The target is PurS from Chloroflexota, a subunit of the purine biosynthesis enzyme phosphoribosylformylglycinamidine synthase.

Target sequence: MELNMQIKANIYISLKPSVSDPQGLTISQSLQQLGFNGINSVRAGKYIEVTIESPSMKYAEDEINQMCEKLLANPIIEHYKFDLIASD

The binder is a nanobody of 119 residues, numbered sequentially along the chain rather than by an antibody scheme.

Starting sequence: EVQLVESGGGLVQPGGSLRLSCAASGFPFDSHWMSWVRQAPGKGLEWVSYISGYGSHINYADSVKGRFTISRDNSKNTLYLQMNSLRAEDTASYYCARENVPLWAFDVWGQGTLVTVSS

Folding the sequences together gives this model.
């Protein structure tokens, strides 16, 4: 009986477009001071890797989505997407 | 070859409904996030909605929220868009697109299906 498979989630979290990004603004100003003059904008985000055991890709997707909704992302100011990769 | 083929477009009166379909082939459909994107005549592209591989995560543009419903049937390799309470401003070519999640971009597009909302 196969119990579970190992699944890696690559999670990409960023601020919603309408949300101010002070970190991105600071980075943009610093890059301009370093001589990178063609910058229109800088937005900073989070990349999170979560490895789980799950009976299927479908259950893993649901579980990762719940982690994002409950903890990993702030649903008021951020949006997220993720990839799932199963161990062979 | 990788293909996306949209269907279900047509002429409909304001307040009416249409259901668009997108038949996918040539790739593992259930492992890809999918989007609907539209282009009104003479305008730029407007993202409409996306759905994760198994439907656990769904989002809509504010302009269609509450009126449109994205869904998928992975056993039929088909993406759907149920459009209710249609308005003149929904007139557009509607495209099915496969997402490249790490790039926040679309890597495969269908040819589109035209929806016209007019009296």
């Amino acid at each position: 009986m196969e119990l579970n498979m190992q699944i890696k989630a690559n999670i990409y979290i960023s601020l919603k477009p309408s949300v101010s990004d002070p970190q991105g603004l600071t980075i943009s100003q610093s890059l301009q001071q370093l001589g990178f003059n063609g910058i229109n904008s800088v937005r900073a985000g989070k990349y999170i890797e979560v490895t789980i055991e799950s009976p299927s890709m479908k259950y893993a997707e649901d579980e990762i989505n719940q982690m994002c909704e409950k903890l990993l992302a702030n649903p008021i100011i951020e949006h997220y997407k993720f990839d799932l990769i199963a161990s062979d | 070859e990788v293909q996306l083929v949209e269907s279900g477009g047509g002429l409909v009166q304001p307040g009416g409904s249409l259901r668009l379909s997108c038949a996918a082939s040539g790739f593992p459909f259930d492992s890809h996030w999918m989007s609907w994107v539209r282009q009104a005549p003479g305008k730029g592209l407007e993202w409409v909605s996306y759905i994760s591989g198994y439907g656990s995560h769904i989002n809509y543009a504010d302009s269609v929220k509450g009126r449109f419903t994205i869904s998928r049937d992975n056993s039929k390799n088909t993406l759907y868009l149920q459009m209710n309470s249609l308005r003149a401003e929904d007139t557009a070519s509607y495209y099915c697109a496969r997402e490249n999640v790490p790039l926040w971009a679309f890597d495969v597009w269908g040819q589109g299906t035209l929806v016209t909302v007019s009296s």

The site on PurS has a helical part (Met57, Lys58, Glu61, Asp62, Asn65 and Glu69) and a strand part (Tyr12, Ser14 and His79 through Asp83). The nanobody's CDR2 lies mostly against the helix, while CDR1 and CDR3 cover the strands. All structures and binding outcomes here are predictions, with no experiment behind them.

The first candidate changes tryptophan 33 to phenylalanine in CDR1, and computed binding stays about level. The smaller ring still lies against the target's Lys81 and Phe82 but cannot hydrogen-bond to the Phe82 backbone, which suggests that bond is dispensable. The starting design remains the running best.

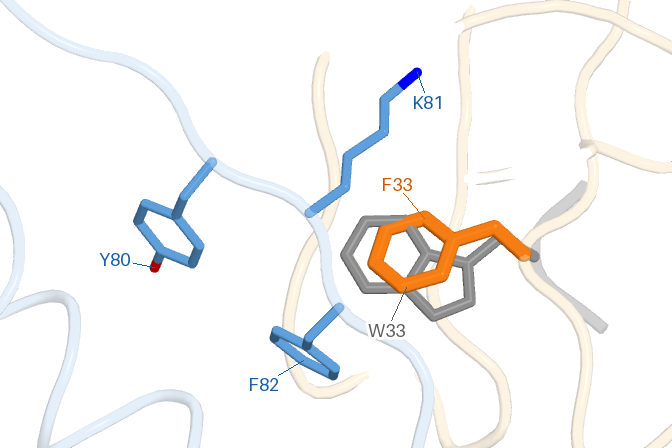
Tryptophan 33 to phenylalanine beside the target's Tyr80, Lys81 and Phe82, with the old side chain gray, the new one orange and target residues blue. These views use one predicted model apiece and draw its polar contacts as dashes; a bond that most other predictions lack is treated as absent in the text.

The next combines glycine 55 to serine, valine 101 to alanine and tryptophan 104 to phenylalanine, and is predicted to bind much more weakly. Ser55 keeps the backbone hydrogen bond to the target's Glu61. In CDR3, valine covered the target's Tyr12, Lys81, Phe82 and Asp83, whereas alanine only grazes Asp83, and the smaller ring at 104 loses His79 and Tyr80. Thinner packing on the strands is a plausible cause, though no single change can be blamed.

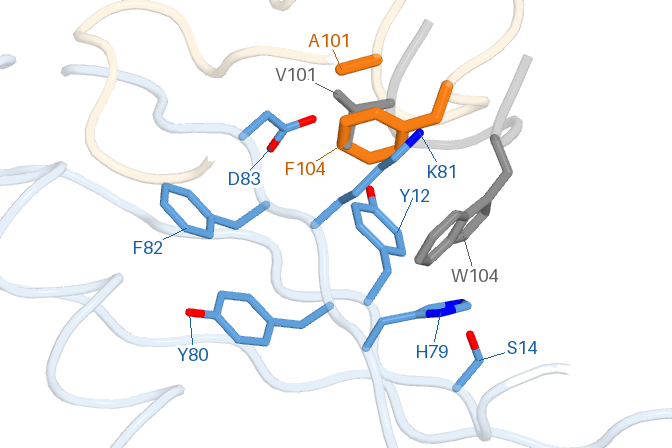
Tryptophan 104 to phenylalanine and valine 101 to alanine, against the target's Tyr12, Ser14 and His79 through Asp83.

Changing tryptophan 33 to tyrosine, glycine 53 to valine and valine 101 to proline leaves predicted binding much the same. Tyr33 hydrogen-bonds to the target's Phe82 backbone, and Val53 keeps its backbone bond to Glu61. Pro101 reaches only the target's Tyr12 and Asp83, but the binder's Tyr50 gains a bond to the target's Tyr80 backbone. Gains and losses may cancel, and the set is not kept.

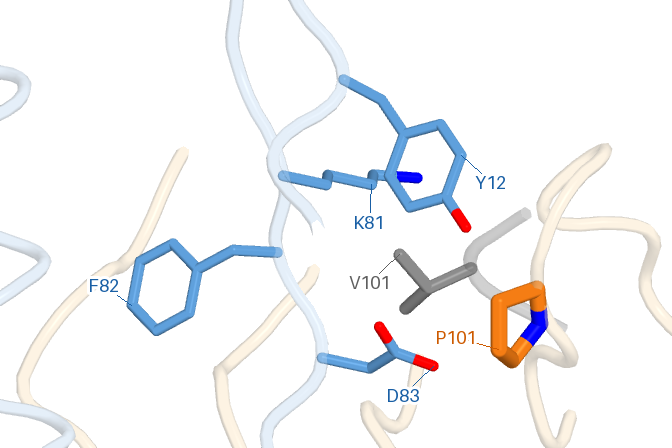
Valine 101 to proline, with the target's Tyr12, Lys81, Phe82 and Asp83.

With tyrosine 54 to arginine in CDR2, computed binding goes down. The tyrosine lay across the target's Met57, Lys58 and Glu61. Arginine touches all three and adds a salt bridge to Glu61, although the binder's Gly53 loses its bond to that residue. A flexible, charged chain seems a poor substitute for a broad ring here.

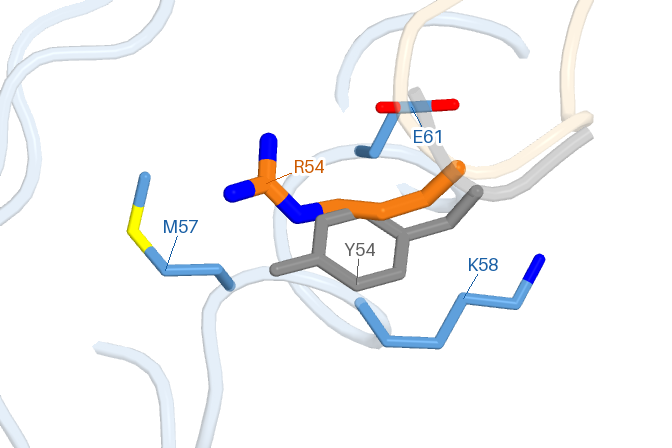
Tyrosine 54 to arginine, with the target's Met57, Lys58 and Glu61.

Tyrosine 54 to histidine also gives a poorer predicted binder. The smaller, more polar ring keeps the target's Lys58 and Glu61 but no longer reaches Met57, so ring size probably matters too.

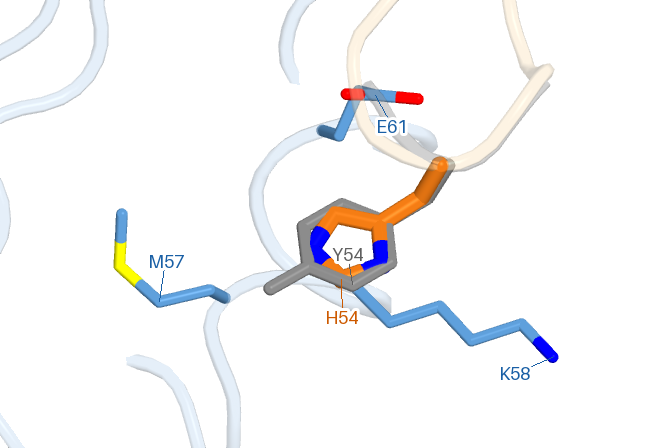
Tyrosine 54 to histidine, beside the target's Met57, Lys58 and Glu61.

A candidate carrying tyrosine 50 to arginine, tyrosine 54 to methionine and glycine 55 to leucine is a far poorer predicted binder. It finds no reliable placement, so there are no new contacts to read. The changes remove a ring from the target's Lys81, bring a like charge near it, take the ring off the helix and add bulk beside Glu61. Any of these could contribute.

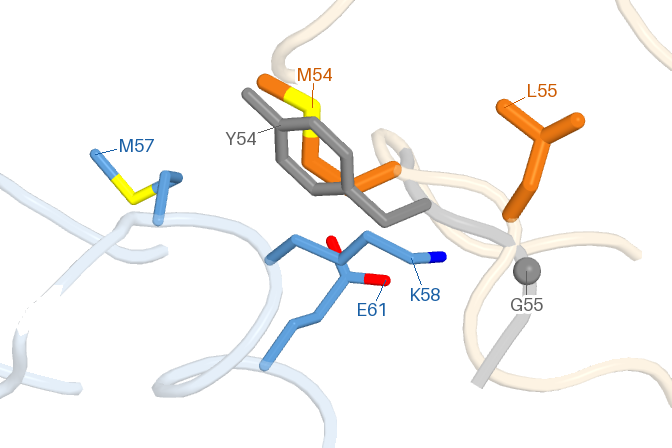
Tyrosine 54 to methionine and glycine 55 to leucine, with the target's Met57, Lys58 and Glu61.

Tyrosine 54 to serine, on its own, sends computed binding sharply down. Again the complex cannot be modelled with confidence. Serine has a hydroxyl but almost none of the surface that tyrosine laid on the target's helix.

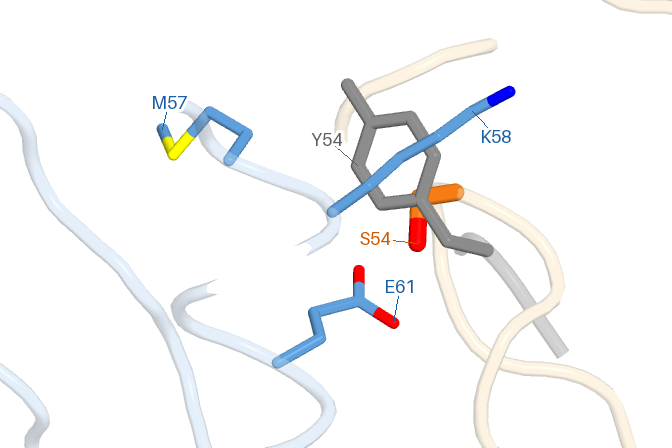
Tyrosine 54 to serine, near the target's Met57, Lys58 and Glu61.

With serine 56 to tyrosine, the nanobody is predicted to bind more tightly. Serine's side-chain bond to the target's Glu61 goes, but the backbone bonds to Glu61 and Asn65 stay, and the ring extends the packing to Lys58 and Asp62. The binder's Tyr50 also bonds to the target's Tyr80 backbone. Covering more of the helix apparently outweighs one small polar contact, and this becomes the running best.

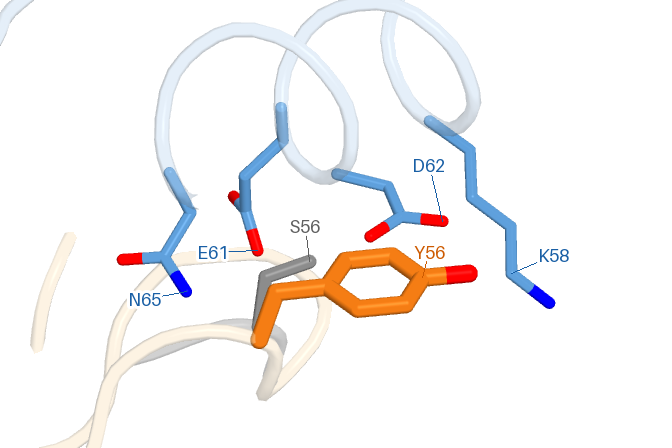
Serine 56 to tyrosine, against the target's Lys58, Glu61, Asp62 and Asn65.

On that background, valine 101 to proline lowers computed binding. Of valine's four target partners, proline holds only Tyr12. The binder's Pro102 also lets go of the target's Asp83, and Tyr50 loses its new bond. Two consecutive prolines may leave the loop too stiff to settle on the strands.

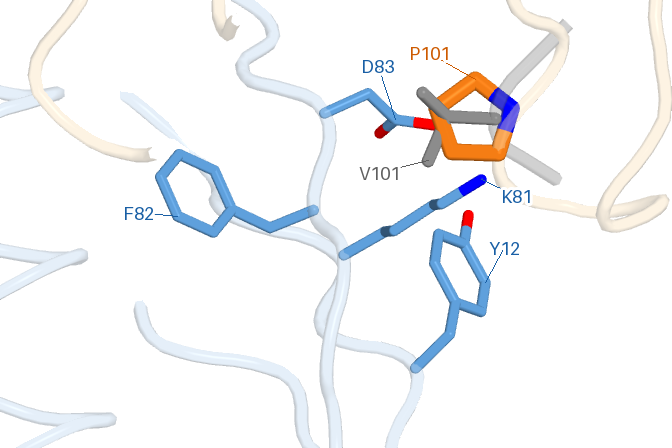
Valine 101 to proline, shown with the target's Tyr12, Lys81, Phe82 and Asp83.

Tryptophan 33 to aspartate, proline 102 to arginine and tryptophan 104 to serine together make a much poorer predicted binder. Asp33 merely brushes the target's Phe82, and Arg102 hardly meets Tyr12 and Asp83. Ser104 makes no lasting contact where tryptophan spanned the target's Tyr12, His79, Tyr80 and Lys81. Stripping two large rings from the strands is the likeliest explanation.

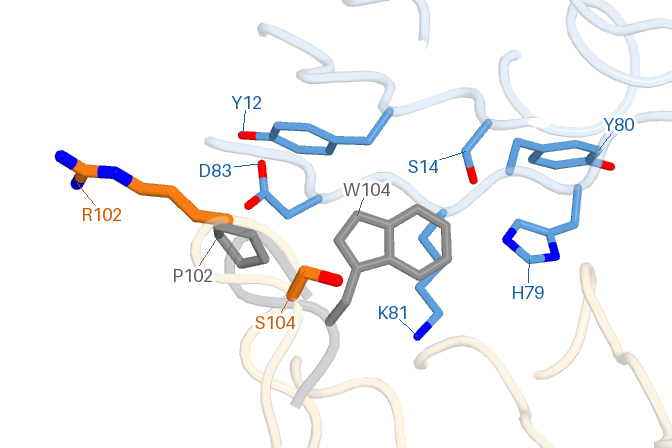
Tryptophan 104 to serine and proline 102 to arginine, with the target's Tyr12, Ser14, His79, Tyr80, Lys81 and Asp83.

Proline 102 to arginine is then tried alone, and computed binding goes up. Arginine stays against the target's Tyr12 but gives up Asp83, and the binder's Tyr50 loses its backbone partner, so the contacts do not explain the gain. Perhaps the loop benefits from a freer backbone. Arg102 joins Tyr56 in the running best.

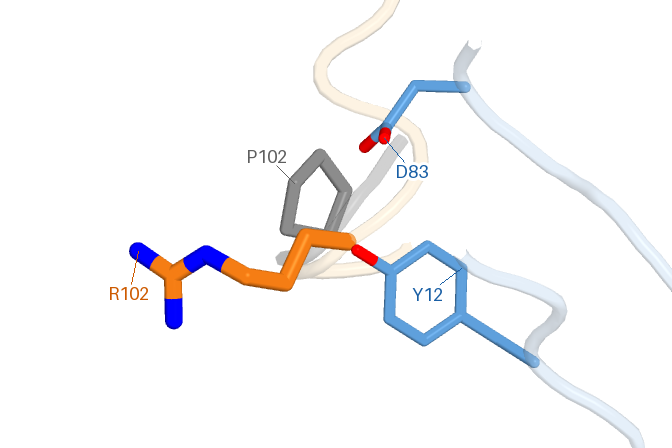
Proline 102 to arginine, beside the target's Tyr12 and Asp83.

The following candidate has tryptophan 33 to tyrosine, glycine 53 to valine and valine 101 to alanine, and is a better predicted binder. Tyr33 keeps the target's Lys81 but loses Phe82, Val53 holds the backbone bond to Glu61, and Ala101 touches only Tyr12. The binder's His57 also drops its hydrogen bond to the target's Asn65. This sparser interface offers no obvious reason for the gain, and the credit cannot be divided. All three changes are carried forward.

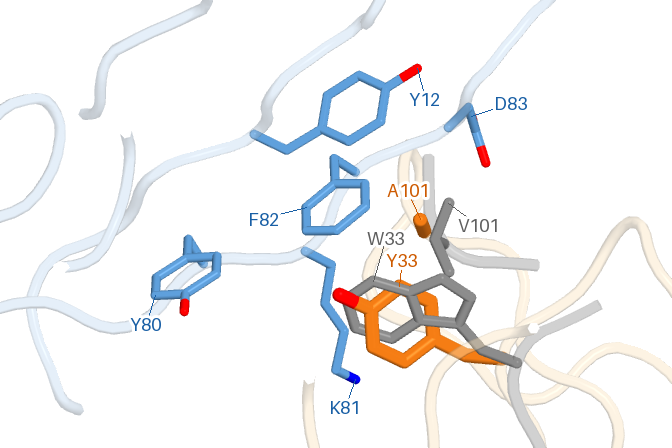
Valine 101 to alanine and tryptophan 33 to tyrosine, with the target's Tyr12 and Tyr80 through Asp83.

Serine 52 to proline is predicted to bind far more weakly, and leaves no trustworthy model of the complex. Serine donated a hydrogen bond to the target's Glu61. Proline cannot, and it may also distort the CDR2 backbone that surrounds this glutamate.

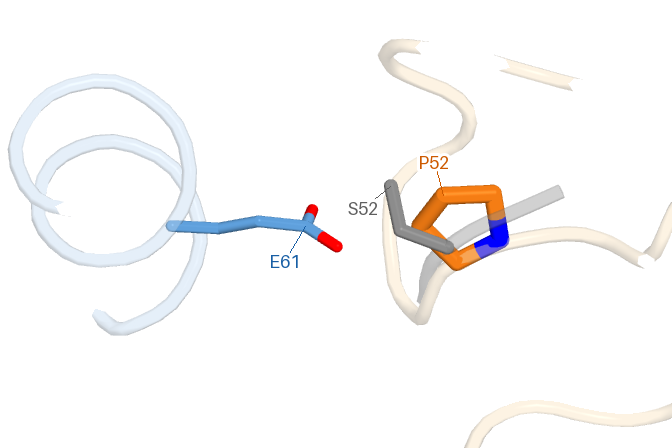
Serine 52 to proline, next to the target's Glu61.

Reverting arginine 102 to proline brings a steep fall in computed binding. Neither Pro102 nor Ala101 now holds the target's Tyr12, and the binder's Trp104 loses His79. New hydrogen bonds from the binder's Tyr33 and His57 do not compensate. Proline did reach Tyr12 in earlier designs, so its cost seems to depend on the surrounding sequence.

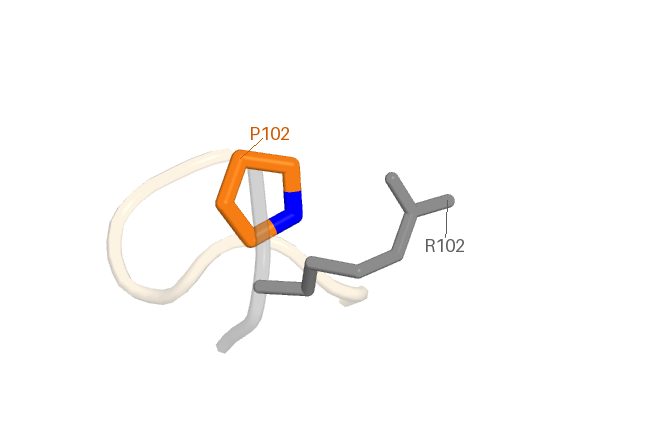
Arginine 102 to proline, with the old binder laid onto the new pose and no target residue near enough to draw.

Tyrosine 54 to serine, repeated on the current running best, again gives a far poorer predicted binder. No dependable pose emerges, which suggests that Tyr56 cannot replace the ring on the target's Met57, Lys58 and Glu61.

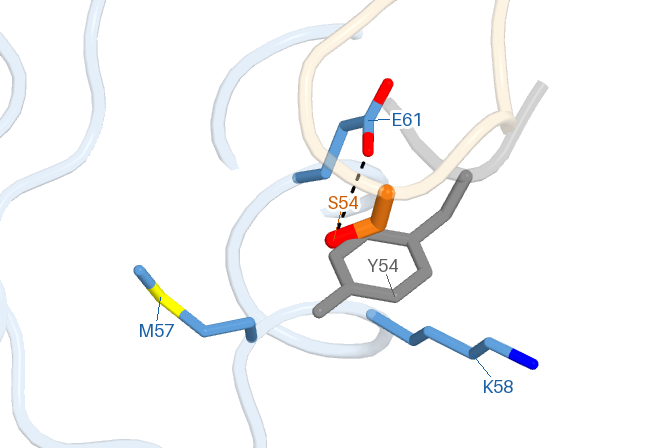
Tyrosine 54 to serine, drawn with the target's Met57, Lys58 and Glu61.

With arginine 102 to glutamate, predicted binding is essentially unchanged. Glutamate rests on the target's Tyr12 as arginine did, despite the opposite charge. The earlier gain therefore probably came from having a flexible, non-proline residue here. The running best keeps its arginine.

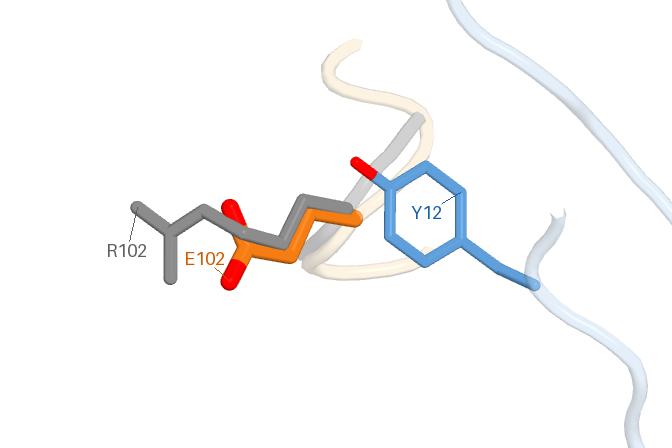
Arginine 102 to glutamate, against the target's Tyr12.

Tyrosine 54 to threonine is predicted to bind much more weakly. As with serine, the binder has no convincing position on the target, and a short branched side chain presumably cannot span the helix patch.

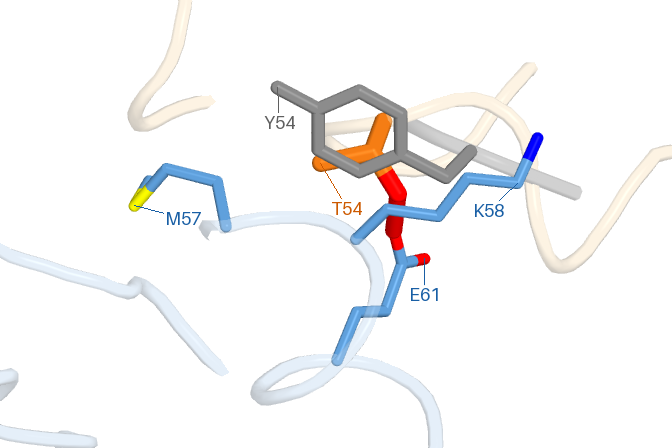
Tyrosine 54 to threonine, with the target's Met57, Lys58 and Glu61.

The best design overall carries Tyr33, Val53, Tyr56, Ala101 and Arg102. Its interface is modelled with confidence, and it is predicted to bind far more tightly than the starting nanobody.

Final sequence: EVQLVESGGGLVQPGGSLRLSCAASGFPFDSHYMSWVRQAPGKGLEWVSYISVYGYHINYADSVKGRFTISRDNSKNTLYLQMNSLRAEDTASYYCARENARLWAFDVWGQGTLVTVSS

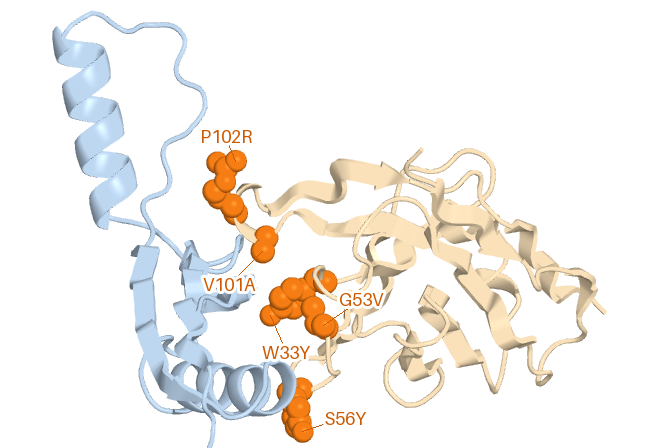
The final complex, with the target pale blue, the binder pale orange and the side chains that differ from the start as orange spheres.

On the helix, the predictions favor a CDR2 that surrounds the target's Glu61 with hydrogen bonds, from the Ser52 side chain and the backbone of positions 53 to 56. They also favor two broad rings there: the binder's Tyr54 over Met57 and Lys58, and its Tyr56 over Lys58 and Asp62. Every replacement tried at 54 lowers computed binding, the small polar ones drastically.

On the strands, the favored design packs the binder's Tyr33, Tyr50 and Trp104 around the target's Lys81 and pairs that lysine with Glu99. Trp104 also covers the target's Tyr12, His79 and Tyr80, though it was only ever changed alongside other residues. Binder position 33 tolerates different aromatics, 101 can be as small as alanine in the final context, and 102 accepts a flexible side chain of either charge against the target's Tyr12. The predictions argue against proline at 52, 101 or 102, and against trading the interface rings for small or charged side chains.